A phenylalanine on a helix, flanked by methionines, other nonpolar residues and a few acidic side chains, marks the binding site on this target, a response regulator from Pedobacter. The binder is a nanobody. All structures and effects on binding described here are inferred by computation, and none is measured.

Target sequence: MKNIILVVDDDSMVLFIHEMVIEESNLTAKTEYFLSAGDALHRIAAESDSDACFLIFLDINMPILNGWQMLERLSVHQKREKIHVVMVSSSIDQVDVEMADSNDMVLNYLSKPLKEEDLERLKEDKLLAPFFTANT

Starting nanobody: QVQLVESGGGLVQPGGSLRLSCAASGFTSDNILMNWYRQVPGQGLEWVTSIDSGGTTKYADSVKGRFTVSRDNPKSTVSLQMNSLKPEDTGVYYCMARDYTEGSSRHWGQGTQVTVSS

A model of the two together, with the target as the first chain:
Amino acid sequence: MKNIILVVDDDSMVLFIHEMVIEESNLTAKTEYFLSAGDALHRIAAESDSDACFLIFLDINMPILNGWQMLERLSVHQKREKIHVVMVSSSIDQVDVEMADSNDMVLNYLSKPLKEEDLERLKEDKLLAPFFTANT
Amino acid sequence: QVQLVESGGGLVQPGGSLRLSCAASGFTSDNILMNWYRQVPGQGLEWVTSIDSGGTTKYADSVKGRFTVSRDNPKSTVSLQMNSLKPEDTGVYYCMARDYTEGSSRHWGQGTQVTVSS
């Protein structure tokens, strides 16, 4: 089974901070970083392995295609049941929390930057644990 | 060919100052995150500071208030001003360019030695 983590944020400093946190957590799943929703969507569409599963850390505020618009595109994907989303935001907005709670692809809503303790909590989720475990 | 060349290292007494420079060439993207790392003797590679193309900076706690990173985009250079140097700052300092438009591309310089000793 191929498990791929995608991190999507238009801010390269944020991507780098997330990359450092992920590297310190000794994750075994391949992690890929994108500055735009469009590039991330293209990556998912280009994946030829029909058994591939995606965990996406998705920023809300991005130019051209924001996080909610990307989520809409994912919601009509043929393999949407293999796609899991954690929304990541610089601030907590009640409307955004309610939108996240209403979407069954969204498993969590976190404030950025991602922290080691956020990853530790996600590892305990049975749906997400395979993305963080050692190779089998 | 992407190239990064550090300069400005040397021997300095505790409490002294040094200014490092990193000259960058060969990049085809303008969205490059520039970073300074150091390798302290007997320790692994440690992140020191980052600066993005817009000039936003971030620092490791161990250097906050003593080090200042700056960027001169017309000259394609990044500078690290190091003040109030301590023996613990001794190490080889590397600049690193992170380019997310090329996937996970990391480009390293050769390093420049900084020695803080009386």

Residues are numbered sequentially along each chain, without an antibody scheme, making that phenylalanine the target's F16. Each mutant is compared with the parent sequence, meaning the best design up to that point.

What does R98L do in the nanobody's CDR3?

It is predicted to strengthen binding, and it joins the parent sequence. The arginine forms a salt bridge with target E19, whereas the leucine rests against target F16. Elsewhere, binder N31 gains a hydrogen bond to target S12 and binder L33 gains contact with the same serine, while binder M96 eases away from F16. Nonpolar cover for the ring may be worth more than the salt bridge, though the neighboring changes could also contribute.

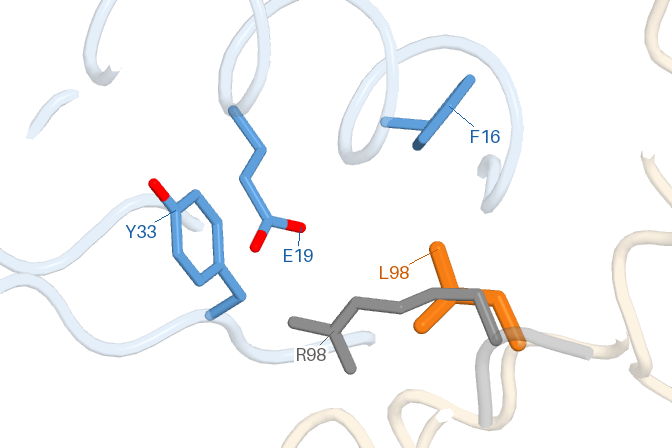
R98L beside target F16, E19 and Y33, with the old side chain gray, the new one orange and target residues blue. These views use one predicted model apiece and draw its polar contacts as dashes; some don't hold up in repeat predictions, and the text doesn't count them.

How does T56S, in CDR2, compare?

Predicted binding is about the same, so the parent sequence keeps its threonine. Either side chain only grazes target M13, which suggests that the methyl group removed by the edit does little at the interface.

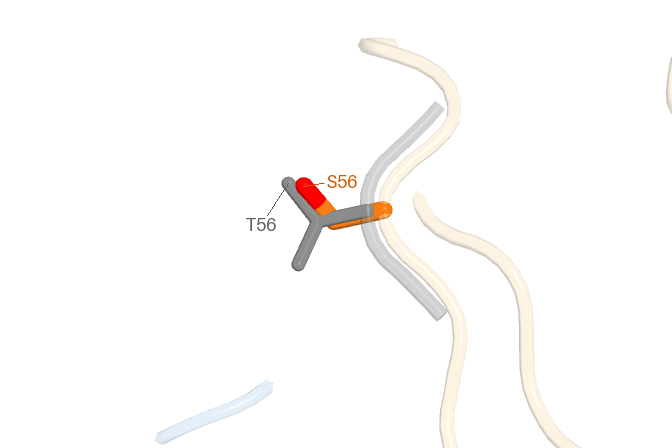
T56S, with no target residue near enough to draw.

What happens with L33M in CDR1?

This mutant is a far poorer predicted binder and is set aside. Methionine meets target S12, M13 and F16 just as leucine does, but the hydrogen bond from binder N31 to S12 disappears. A longer, more flexible chain may unsettle the loop, although the contacts alone hardly explain so large a drop.

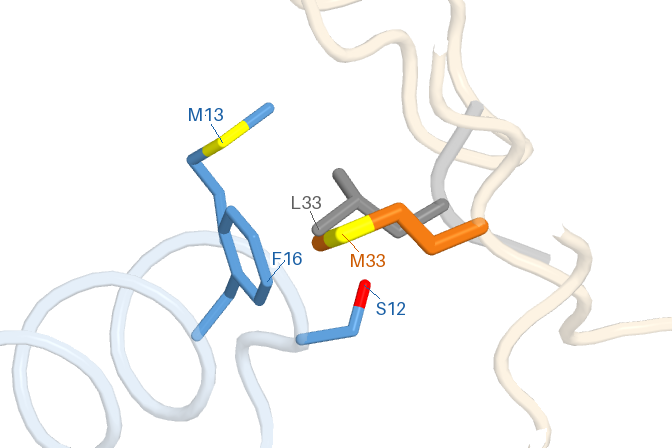
L33M with target S12, M13 and F16.

What is the effect of M96I in CDR3?

The edit is predicted to weaken binding and is not kept. Methionine brushes target F16, while isoleucine has no lasting contact with the target, and binder N35 loses its own contact with F16. Branching close to the backbone may shift the side chains around the ring.

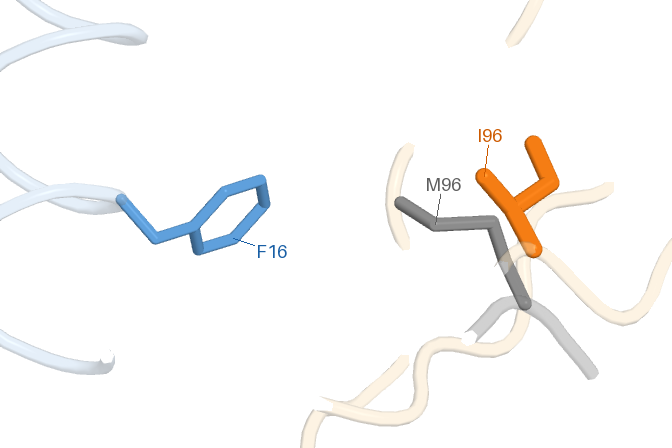
M96I with target F16.

And K58L, in CDR2?

It gives a better predicted binder and is carried forward alongside R98L. Leucine lies against target M13 and I17, as lysine does. Both partners are nonpolar, so the likely benefit is covering them without bringing a charge along. The gain comes even though binder L33 loses contact with target S12, and binder N35 with target F16.

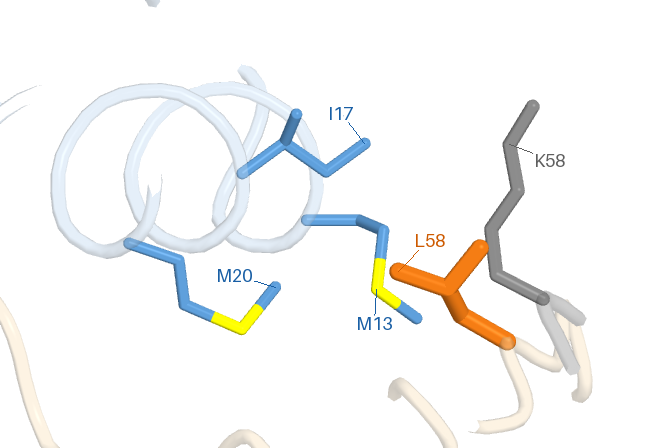
K58L with target M13, I17 and M20.

Where does the CDR1 edit D30T leave the design?

It leaves predicted binding essentially unchanged, and D30 stays. Neither aspartate nor threonine holds a steady contact with the target, so removing this charge probably goes unfelt across the interface.

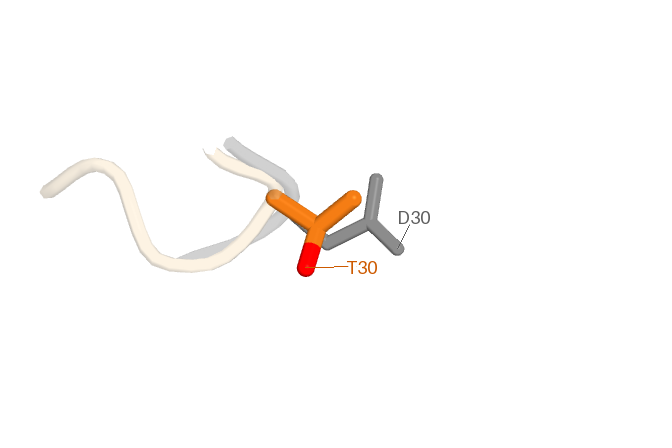
D30T, with no target residue within drawing range.

What comes of T56N?

The mutant is level with the parent sequence as a predicted binder and is not adopted. Asparagine, like threonine and serine, merely skims target M13. These small polar side chains appear interchangeable at this edge of the site.

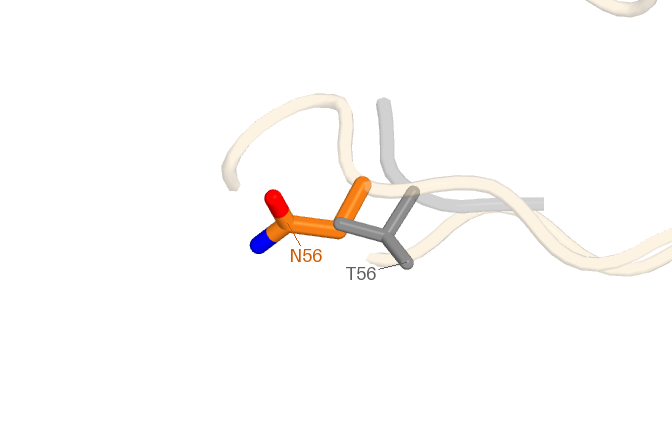
T56N, with no target residue close enough to show.

How does the nanobody respond to L33D?

Binding is predicted to weaken sharply, and the edit is dropped. Leucine sits against target M13 and F16, but the mutant cannot be placed on the target with confidence, so its contacts are unknown. Burying a carboxylate against these nonpolar residues would plausibly be costly.

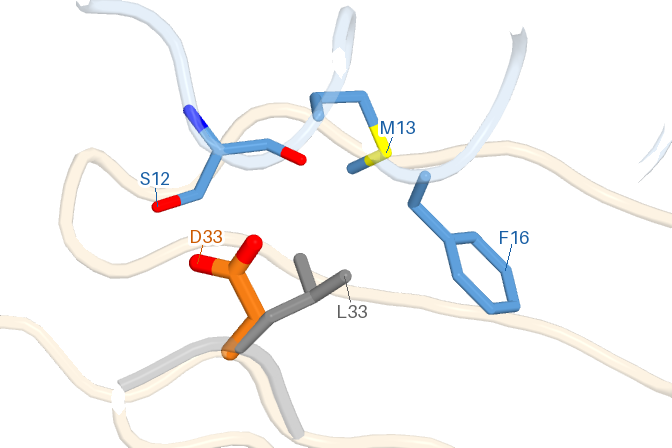
L33D laid onto the parent sequence's pose, with target S12, M13 and F16.

What does Y100F change in CDR3?

It makes a poorer predicted binder, so tyrosine remains. Phenylalanine preserves the ring's packing against target S12, L15, F16, Y33 and L35. It lacks the hydroxyl, however, and the hydrogen bonds to target E19 and the backbone of F16 are gone. With the same packing partners retained, those bonds are the likeliest source of the difference.

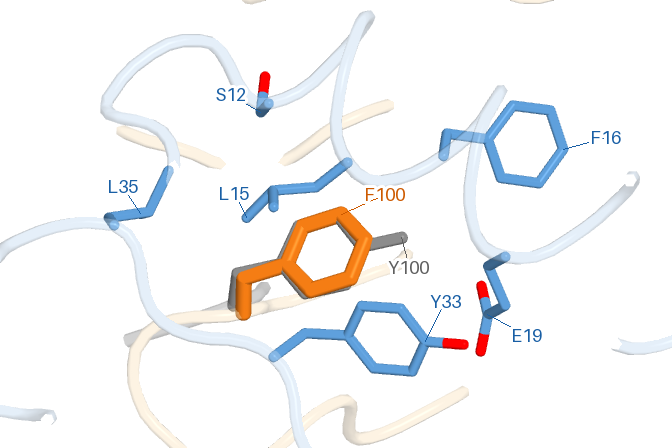
Y100F with target S12, L15, F16, E19, Y33 and L35.

What about Y100L at the same position?

This edit is predicted to weaken binding greatly and is discarded. No reliable arrangement of the complex emerges. Leucine has neither tyrosine's broad ring nor its hydroxyl, so it presumably gives up some of the packing as well as the hydrogen bonds.

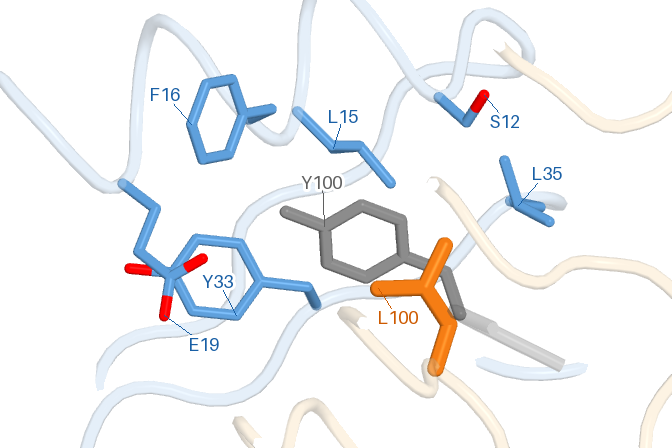
Y100L with target S12, L15, F16, E19, Y33 and L35.

How does L98V fare?

Predicted binding holds roughly steady, and the parent sequence retains leucine. The shorter valine scarcely reaches target F16, but binder N35 and M96 both come into contact with the ring. These neighbors may make up for the packing that leucine provides.

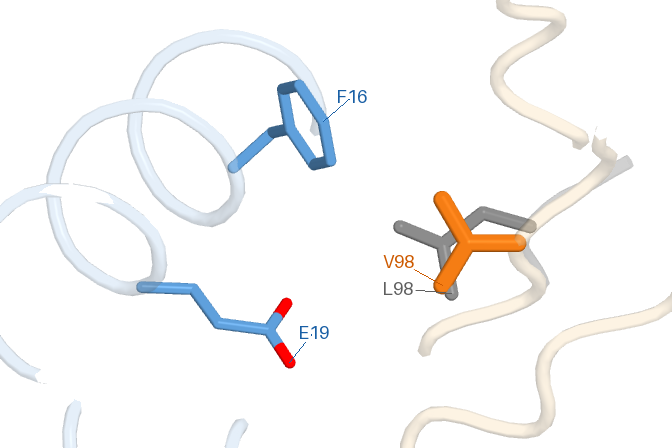
L98V with target F16 and E19.

What follows from L33F?

The result is a poorer predicted binder, which is not taken forward. Phenylalanine keeps leucine's contacts with target M13 and F16 and also reaches S12, so lost contacts are not the explanation. The rigid, bulkier ring may simply fit the space less well.

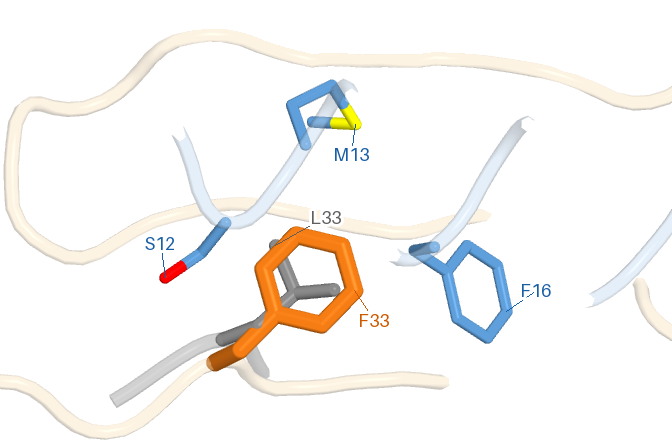
L33F with target S12, M13 and F16.

What does N31G do in CDR1?

It has no clear effect on predicted binding, and N31 is retained. Asparagine's hydrogen bond to target S12 gives way to glancing contact with target S12 and L35. That bond therefore seems dispensable, which also argues against its loss being the whole explanation for L33M.

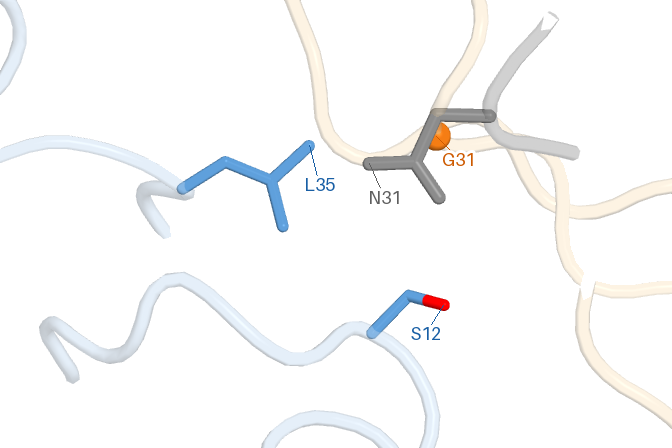
N31G with target S12 and L35.

How does Y100Q compare with the parent sequence?

It is a much poorer predicted binder and is left behind. Glutamine forms hydrogen bonds with target S12, including its backbone, and lies against target S12 and L35. It gives up tyrosine's packing with target L15, F16 and Y33, along with the bonds to E19 and the F16 backbone. New polar contacts apparently cannot replace what the ring and its hydroxyl supply.

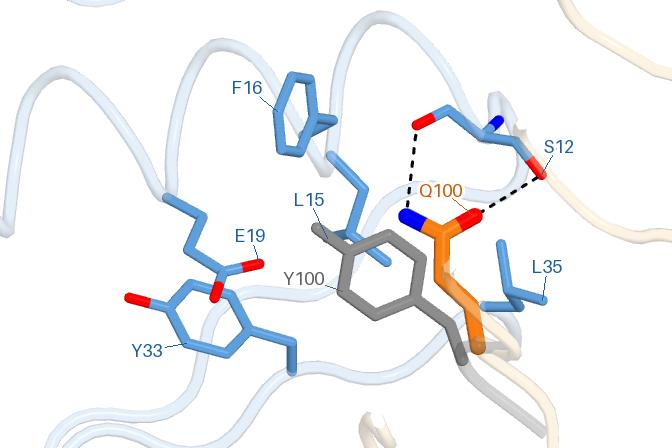
Y100Q with target S12, L15, F16, E19, Y33 and L35.

What happens with L33R?

The edit is predicted to weaken binding severely, so leucine stays. The mutant has no dependable modelled position on the target, leaving no contacts to compare. Arginine is long and charged, and probably suits the nonpolar surface of target M13 and F16 poorly in both respects.

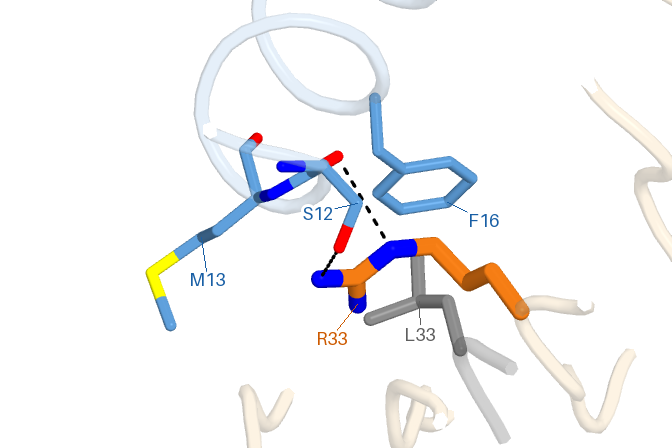
L33R with target S12, M13 and F16.

Which design comes out best overall?

It is R98L/K58L, a far better predicted binder than the starting nanobody, with an interface modelled at moderate confidence.

Final sequence: QVQLVESGGGLVQPGGSLRLSCAASGFTSDNILMNWYRQVPGQGLEWVTSIDSGGTTLYADSVKGRFTVSRDNPKSTVSLQMNSLKPEDTGVYYCMALDYTEGSSRHWGQGTQVTVSS

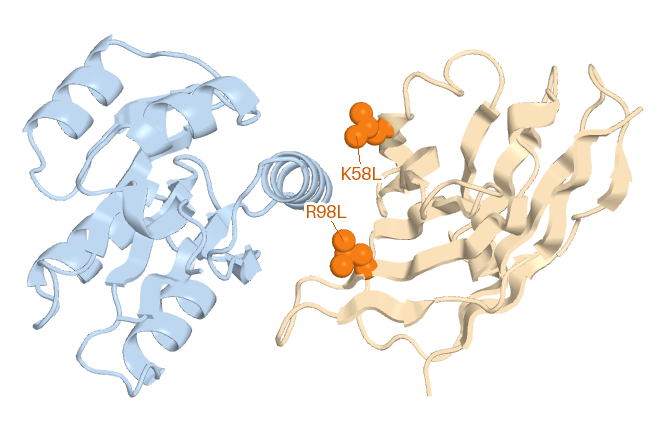
The whole final complex, with the target pale blue, the binder pale orange and the R98L/K58L side chains as orange spheres.

What does this target want from a binder?

The predictions favor nonpolar cover for target M13, F16, I17 and M20. On the binder, L58 covers M13 and I17, framework W47 covers F16 and M20, and L98 meets F16, with valine doing about as well at 98. Binder L33, which shares M13 and F16 with binder S50, seems to depend on shape as well as nonpolar character: phenylalanine is worse there, and methionine, aspartate and arginine are far worse. At binder position 96, methionine is preferred to isoleucine.

At binder position 100 the predictions favor tyrosine, whose ring spreads across the site while its hydroxyl supplies hydrogen bonding. Binder R106 keeps salt bridges with target E19 and E23, and binder D52 remains near the like charge of target D11, but no mutant tests either. Binder positions 30, 31 and 56 tolerate the edits tried. For predicted binding, the things to avoid are charged side chains against the nonpolar patch, reshaping the leucine at 33, and removing either the ring or the hydroxyl at 100.